# Swapping side chains in a minibinder against a DUF305 protein

The target is a DUF305 domain-containing protein from Georgfuchsia toluolica.

Target sequence: MGGSDVPARYGATFARFASGMDLGMDKMMRDMHAPGYTGNADVDFLAMMIPHHEGAVEMARLVLIHGRDPLTRKLAEEIIASQVVEIEGMKRRLAILSAKSGPERDEFPALAGTRGSP

Starting binder sequence: MKEELTRKLMKKLYKIMLRIFFDDLPEDLSKEERKKLMKERFEAFQKVFEEIVKEYGVDKSELKSIKSKMFKIFLDIFPDYLNS

Predicted starting complex, target first:
């Protein structure tokens, strides 16, 4: 009965924590990969880091639900508070950069005709 | 500088919200008891929220934005609130 039988060995509360952590990690990885690379490092960084932070927030939330250690819970609170603020900033910056790169608004008009070129 | 002050304010508000809503959480609550507890904690947070935004000198237009952000984050952290 190896590590795959988590509920039987560690109890129902831990099983819910572990299941939540696994599901949250799976979602985070899918969301980080979903945008795909655009070739713009600033845009691609923001598009990947937003879901990365959302995953960290979910993991910290699970610690606040299931964890008992006061110092670990305090770290989880700090993680959530800091990373939520960062997510808000990253979303705003991503929206600004995406609006500048819109299909009809090219900052370099000479390059507008090279979209289909190698 | 105003953007940096806003970040410090929001981080402080999020930390206090988390402390109020997650501190000393009972383990075996019925749906009705959980709903009552969450309402009481929300009211406690509202009082502290008002004191802090006053301390930071937040104007009326900023206040609406801050309340909207706080409520959105609250629902993300407590997704069952509307369902209980």
């Amino acid at each position: 009965m190896g590590g795959s039988d988590v509920p039987a060995r560690y109890g129902a509360t831990f099983a819910r924590f572990a299941s939540g952590m696994d599901l949250g990690m799976d979602k985070m990885m899918r969301d980080m990969h979903a945008p795909g690379y655009t070739g713009n490092a600033d845009v691609d960084f923001l598009a990947m880091m937003i879901p990365h932070h959302e995953g960290a927030v979910e993991m910290a939330r699970l610690v606040l639900i299931h964890g008992r250690d006061p110092l670990t819970r305090k770290l989880a609170e700090e993680i959530i508070a800091s990373q939520v603020v960062e997510i808000e900033g990253m979303k705003r910056r991503l929206a600004i950069l995406s609006a500048k790169s819109g299909p009809e608004r090219d900052e370099f008009p000479a390059l507008a005709g090279t979209r289909g070129s190698p | 500088m105003k953007e940096e002050l806003t970040r410090k304010l929001m981080k402080k508000l999020y930390k206090i919200m988390l402390r109020i809503f997650f501190d000393d959480l009972p383990e075996d609550l019925s749906k009705e008891e959980r709903k009552k507890l969450m309402k009481e904690r929300f009211e406690a947070f509202q009082k502290v929220f008002e004191e802090i935004v006053k301390e930071y000198g937040v104007d009326k237009s900023e206040l609406k934005s801050i309340k909207s952000k706080m409520f959105k984050i609250f629902l993300d952290i407590f997704p069952d609130y509307l369902n209980s």

All structures and binding outcomes here are computed predictions, not measurements from any assay.

## Ile77Asn

Q: Binder Ile77, in helix 3, rests against target Arg61 and shares a backbone hydrogen bond with it. True or false: compared with the starting design, Ile77Asn changes predicted binding very little.

A: False; predicted binding deteriorates sharply, and the starting design remains the working design. No reliable pose emerges. Small, polar asparagine probably cannot replace isoleucine's hydrophobic packing.

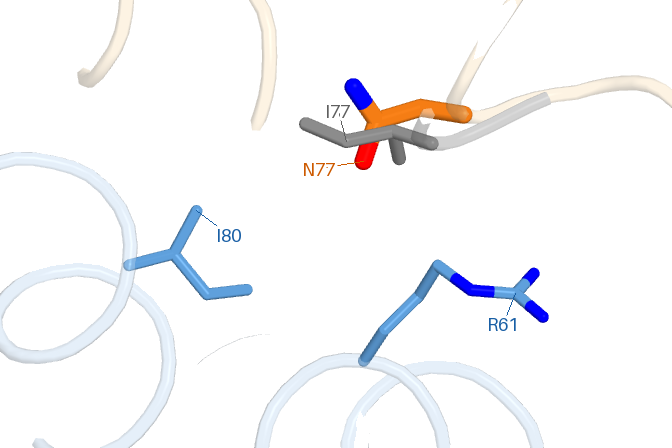
Ile77Asn beside target Arg61 and Ile80, with the old side chain gray, the new one orange and target residues blue. These views use one predicted model apiece and draw its polar contacts as dashes; only those that persist from model to model count as bonds in the text.

## Phe78Leu

Q: Binder Phe78, in a loop, has no lasting target contact. Could you say whether Phe78Leu favors predicted binding?

A: No, it is strongly unfavorable. The complex becomes uncertain. Contacts do not explain this, though the ring may support the binder's own fold.

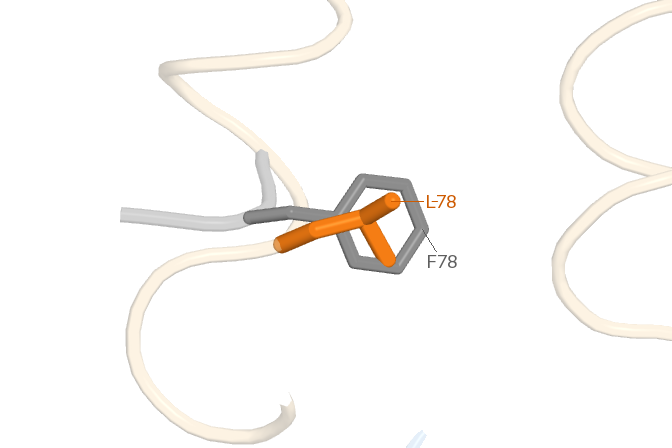
Phe78Leu, with no target residue close enough to draw.

## Phe22Leu + Lys69Gly

Q: Binder Phe22, in helix 1, touches target Leu64 and makes a backbone hydrogen bond to Arg73; binder Lys69, in helix 3, lies near the target's like-charged Arg92. Do these swaps strengthen or weaken the modelled complex?

A: Neither, so they are not kept. Leu22 only grazes target Leu64 and Glu77, and binder Lys11 loses its salt bridge to target Glu78 and its hydrogen bond to Ser82. Reduced repulsion and new helix 1 packing on target Ala81 and Val85 may compensate.

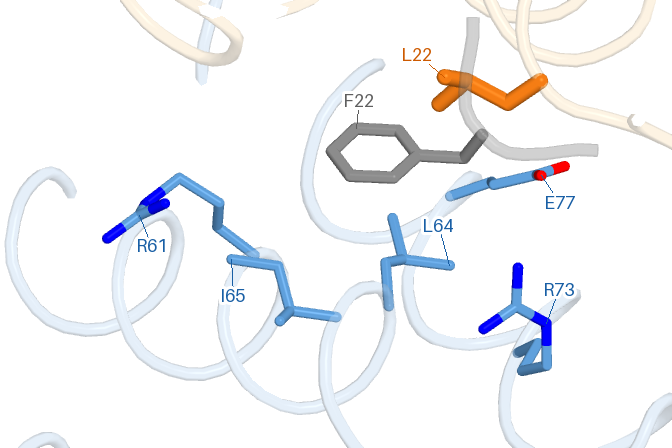
Phe22Leu among target Arg61, Leu64, Ile65, Arg73 and Glu77.

## Lys31Pro + Glu50Lys + Leu75Glu + Ile77Asn

Q: Of these binder residues, only Ile77 steadily touches the target, at Arg61. Is predicted binding increased, decreased or unchanged?

A: Greatly decreased. The variant finds no dependable pose. Ile77Asn does the same alone, so the other swaps cannot be judged.

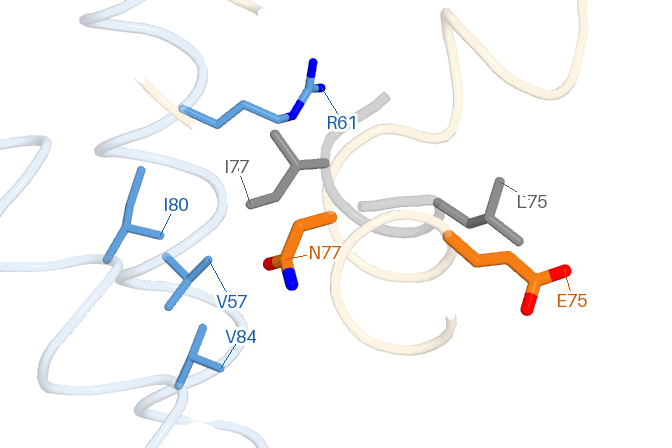
Ile77Asn and Leu75Glu near target Val57, Arg61, Ile80 and Val84.

## Arg19Lys + Lys39Glu + Gln46Lys + Pro79Lys

Q: Binder Arg19, in helix 1, forms a salt bridge with target Glu77. Binder Pro79 brushes target Arg61, while the two helix 2 residues make no steady contact. True or false: these swaps leave predicted binding much as it is.

A: False; it is predicted to fall steeply. The binder's placement is unresolved. Lysine may pair with the glutamate less well than arginine does, but no swap is isolated.

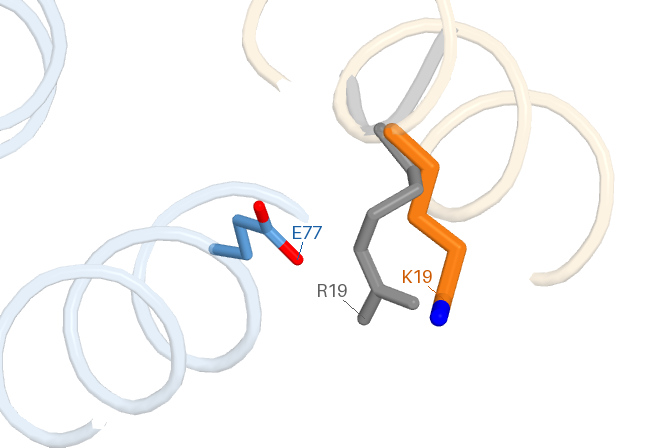
Arg19Lys beside target Glu77.

## Arg7Gln + Lys69Arg

Q: Binder Arg7, in helix 1, lies against target Val85, and binder Lys69 is near target Arg92. Is this pair favorable for predicted binding?

A: It is about neutral, and the working design stands. Gln7 keeps the Val85 contact, and Arg69 forms a salt bridge with target Glu88. That bridge brings no evident net gain, perhaps because water competes for exposed charges.

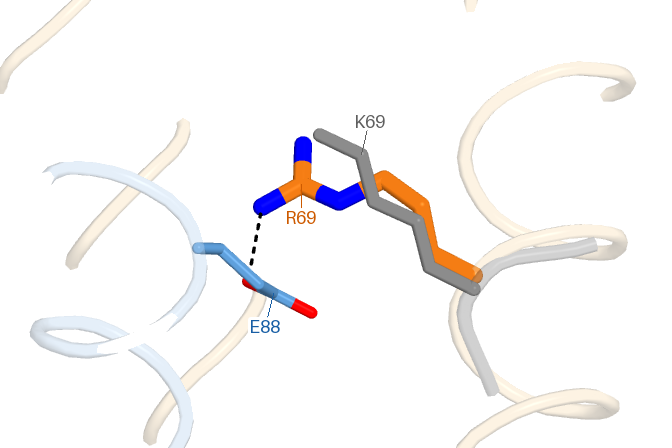
Lys69Arg beside target Glu88.

## Leu18Tyr + Ile77Trp

Q: Binder Leu18, in helix 1, packs against target Glu77 and Ile80, and binder Ile77 against target Arg61. Do two aromatic replacements strengthen or weaken the predicted complex?

A: They weaken it greatly in the model. No credible arrangement is found. Either ring, or both, may be too bulky.

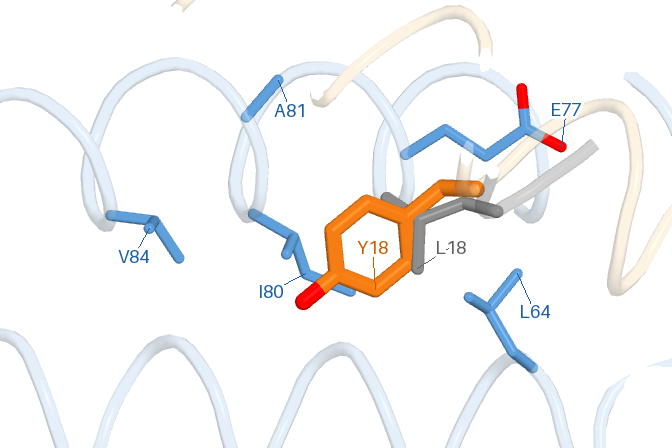
Leu18Tyr among target Leu64, Glu77, Ile80, Ala81 and Val84.

## Ile73Leu

Q: Binder Ile73, in helix 3, packs against target Val84. Classify predicted binding after Ile73Leu as increased, decreased or unchanged.

A: Increased, and this variant becomes the working design. Leu73 only skims Val84, while binder Lys69 now leans on target Glu88. These contacts hardly explain the gain; leucine's greater preference for helices may contribute.

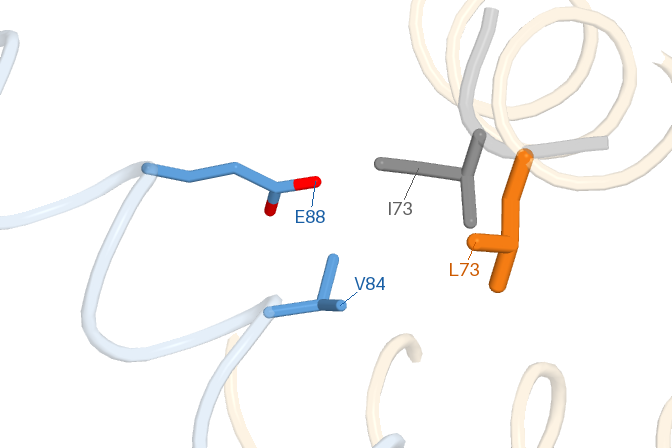
Ile73Leu near target Val84 and Glu88.

## Lys11Ile + Phe22Tyr + Ile77Leu + Asp80Val

Q: Binder Lys11, in helix 1, touches target Ala81 and hydrogen-bonds to Ser82. Binder Phe22 meets target Leu64, Ile65 and Arg73, binder Ile77 meets target Arg61, and the binder's loop residue Asp80 has no steady partner. True or false: predicted binding barely changes.

A: False; predicted binding improves, and all four swaps carry forward. Ile11 gives up the hydrogen bond but covers target Ala81, Ser82 and Val85. Leu77 reaches target Val57 as well as Arg61, Tyr22 retains target Leu64 and Arg73, and Val80 makes no steady contact. Broader hydrophobic packing is a plausible cause, though the credit cannot be divided.

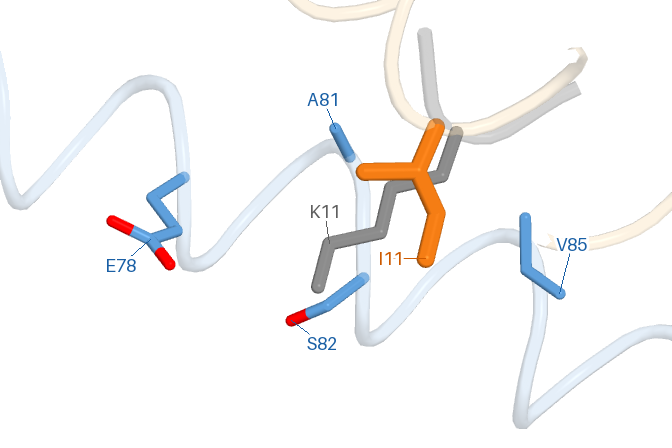
Lys11Ile near target Glu78, Ala81, Ser82 and Val85.

## Met10Leu + Tyr14Gln + Asp23Ser + Leu77Ile

Q: Binder Tyr14, in helix 1, covers target Ala81, Val84 and Val85 and hydrogen-bonds to Glu88. Binder Leu77 contacts target Val57 and Arg61, while binder Met10 and Asp23 graze target Val85 and Arg73, respectively. Would you call these swaps favorable for predicted binding?

A: No, highly unfavorable. Gln14 loses Val85 and the hydrogen bond, and Ile77 has no stable contact. Those losses probably outweigh Leu10's firmer packing on Val85.

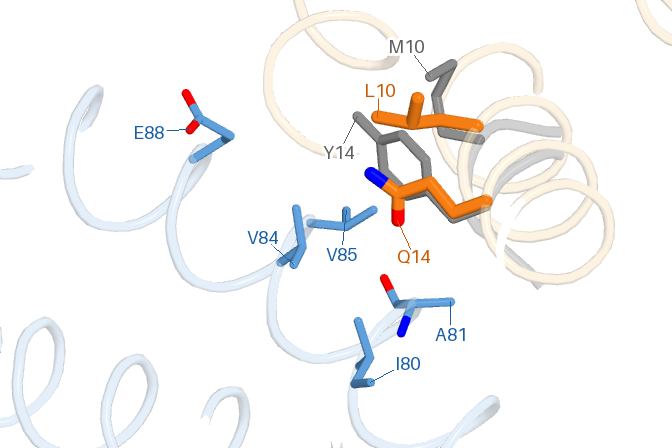
Tyr14Gln and Met10Leu near target Ile80, Ala81, Val84, Val85 and Glu88.

## Leu77Asn + Ser84Gln

Q: Binder Leu77 sits against target Val57 and Arg61; binder Ser84, at the chain's end, has no regular partner. Is the modelled complex strengthened or weakened?

A: Much weakened in the prediction. Asn77 merely brushes target Val57, Arg61 and Val84, and Gln84 makes no steady contact. The polar residue at 77 is again the likely cause.

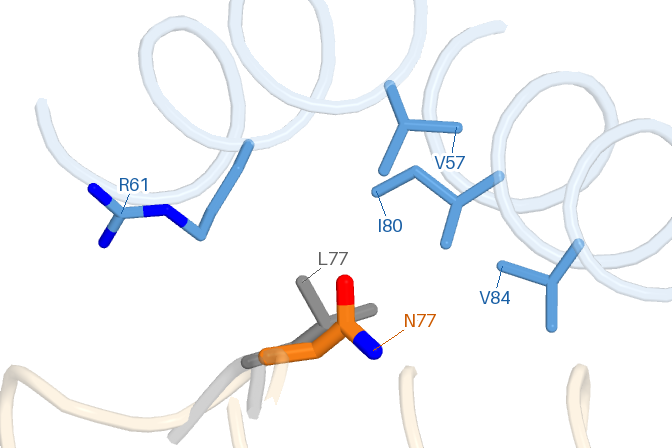
Leu77Asn among target Val57, Arg61, Ile80 and Val84.

## Ser84Gln

Q: Binder Ser84 has no persistent target contact. With Ser84Gln alone, is predicted binding increased, decreased or unchanged?

A: Essentially unchanged, and serine stays. Glutamine finds no partner either, which points to Leu77Asn as the source of the previous variant's loss.

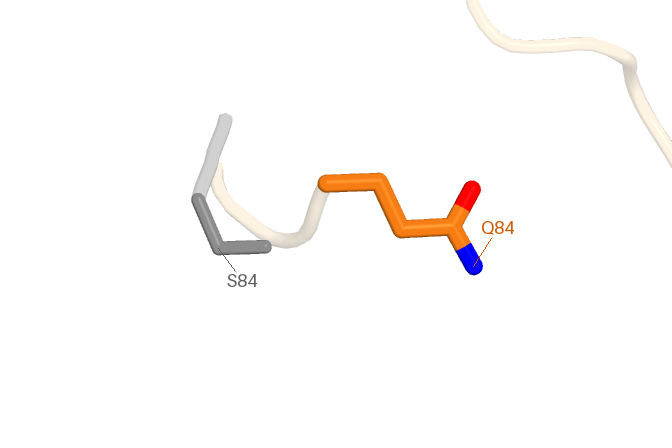
Ser84Gln, with no target residue within drawing range.

## Ile11Val + Leu18Met

Q: Binder Ile11 spans target Ala81, Ser82 and Val85, and binder Leu18 touches target Glu77 and Ile80. True or false: these swaps have little effect on predicted binding.

A: False; predicted binding deteriorates. Met18 keeps both partners, but Val11 retains only Val85. Valine's shorter reach may be responsible, although methionine could also contribute.

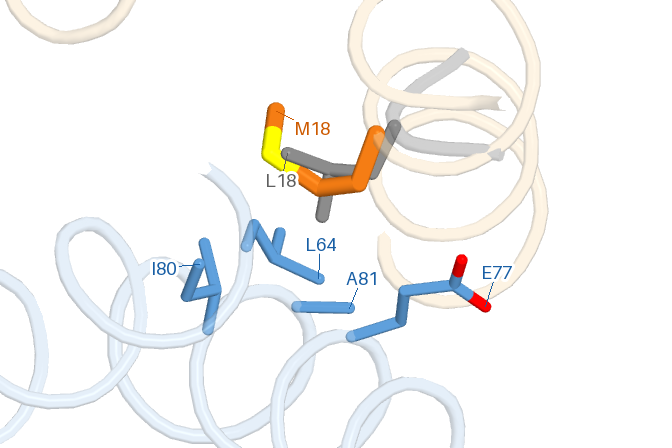
Leu18Met among target Leu64, Glu77, Ile80 and Ala81.

## Val80Ala

Q: Binder Val80 makes no sustained contact with the target. Is Val80Ala a favorable change for predicted binding?

A: No, unfavorable. Ala80 grazes target Arg61, while binder Leu73 and Leu77 lose their packing on target Val84 and Val57, respectively. Valine may help position the neighboring helix.

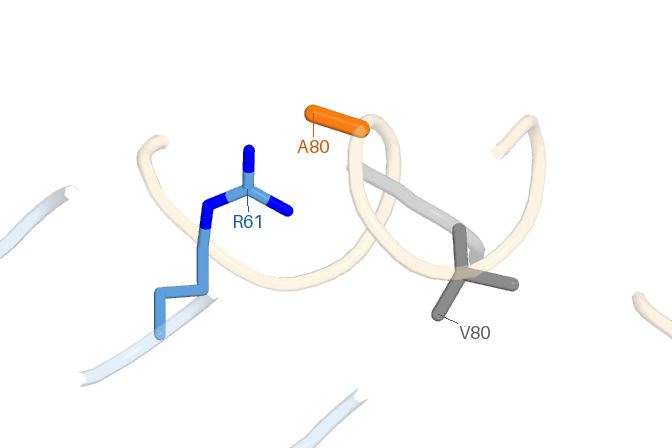
Val80Ala near target Arg61, with the old binder laid onto the new pose.

## Tyr14Asp

Q: Binder Tyr14 lies across target Ala81, Val84 and Val85 and hydrogen-bonds to Glu88. Does Tyr14Asp strengthen or weaken the computed complex?

A: It is predicted to weaken it severely. No trustworthy pose remains. Aspartate removes the ring from a hydrophobic patch and probably repels Glu88 too.

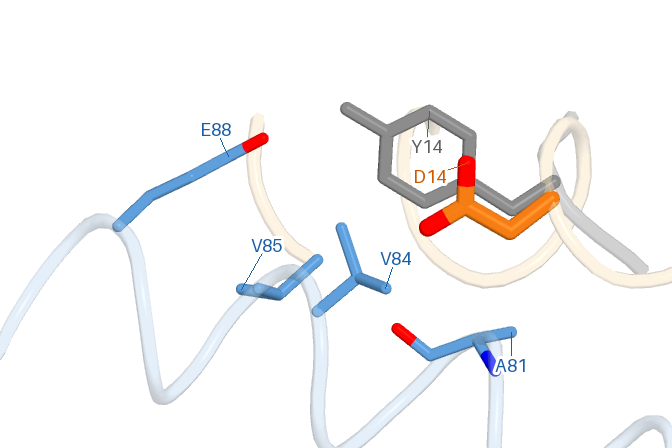
Tyr14Asp near target Ala81, Val84, Val85 and Glu88, with the variant laid onto the earlier design's pose.

## Ile11Val + Tyr14Gln

Q: Binder Ile11 and Tyr14 both touch target Ala81 and Val85, with Ile11 also reaching Ser82 and Tyr14 reaching Val84 and Glu88. Classify the effect on predicted binding: increased, decreased or unchanged?

A: Heavily decreased. The model cannot place the binder with confidence. Shrinking both side chains probably leaves their shared patch poorly covered.

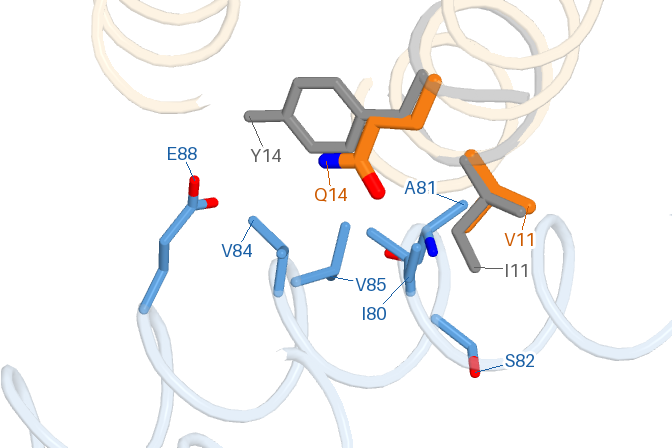
Tyr14Gln and Ile11Val near target Ile80, Ala81, Ser82, Val84, Val85 and Glu88, with the variant laid onto the earlier design's pose.

## Glu51Lys + Leu63Ala + Ser65Glu + Lys67Ser

Q: These binder residues, in helices 2 and 3, have no steady target contacts. True or false: swapping them scarcely alters predicted binding.

A: False; predicted binding drops a long way. The replacements make no steady contacts either, so the interface offers no explanation. The binder's internal packing or charge balance may suffer.

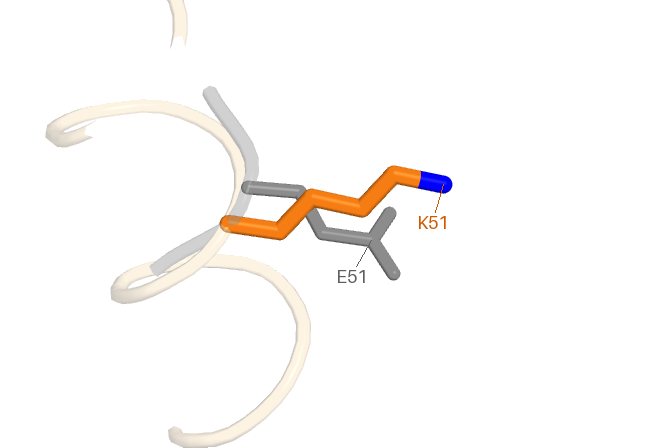
Glu51Lys, with no target residue near enough to show.

## Arg7Tyr + Arg19Lys

Q: Binder Arg7 rests on target Val85, and binder Arg19 pairs with target Glu77. Could you say whether these swaps help predicted binding?

A: No, they are very unfavorable. Tyr7 still packs on Val85, but Lys19 loses the salt bridge, and helix 3 loses packing on target Val84 and Val57. The broken bridge is a plausible cause, though Arg19Lys is not tested alone.

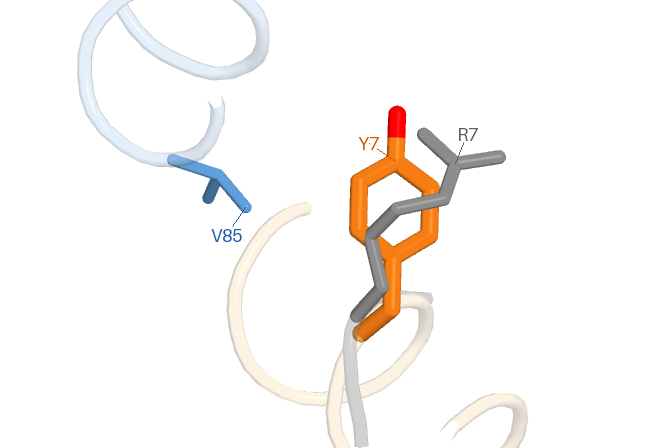
Arg7Tyr beside target Val85.

## Asp23Glu + Leu73Met

Q: The binder's loop residue Asp23 brushes target Arg73, and binder Leu73 packs against target Val84. Does this pair strengthen or weaken the predicted complex?

A: It strengthens it in the model, and both swaps are kept. Glu23 still only skims target Arg73, and Met73 lightly touches target Ile80. Neither contact explains the gain, though the longer, flexible side chains may let the binder settle better.

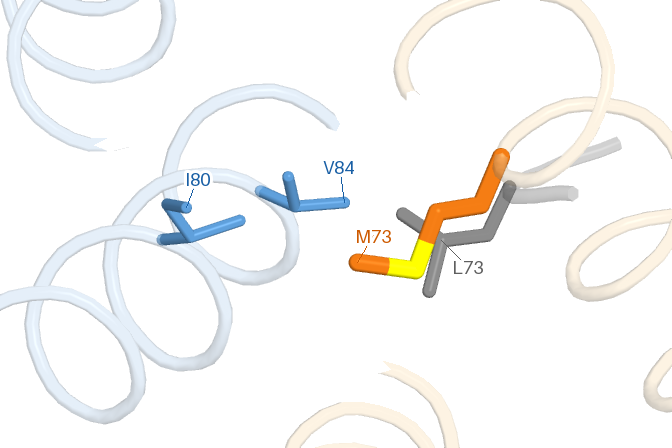
Leu73Met near target Ile80 and Val84.

## The resulting design

The best design overall carries Lys11Ile + Phe22Tyr + Asp23Glu + Ile73Met + Ile77Leu + Asp80Val. It is predicted to bind far better than the starting design, with a confidently modelled interface.

Final sequence: MKEELTRKLMIKLYKIMLRIFYEDLPEDLSKEERKKLMKERFEAFQKVFEEIVKEYGVDKSELKSIKSKMFKMFLDLFPVYLNS

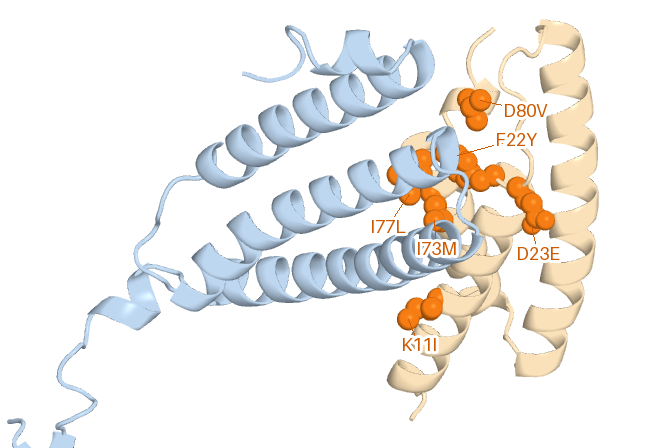
The whole final complex, with the target pale blue, the binder pale orange and side chains that differ from the start as orange spheres.

## What this target wants from a binder

The predictions favor hydrophobic coverage of the target helix bearing Ile80, Ala81, Val84 and Val85. Binder helix 1 supplies it through Ile11, Leu18 and Tyr14, whose ring packs while its hydroxyl can reach target Glu88. Further along, binder Tyr22 meets target Leu64 and Ile65, though this position appears more tolerant.

On the other flank, the predictions favor an aliphatic side chain at binder position 77, with leucine reaching target Val57 and Arg61. At binder position 73, leucine outperforms isoleucine, and methionine features in the best design. That design also has salt bridges from binder Arg19 to target Glu77 and from binder Glu27 to target Arg68.

The models argue against asparagine at binder position 77, small polar or acidic residues at 14, and large rings at 18 and 77 together. Valine at 11 and lysine at 19 appear only in poorer variants, though always alongside other swaps. The predictions also favor keeping binder Phe78 and Val80, which seem to matter without steadily touching the target.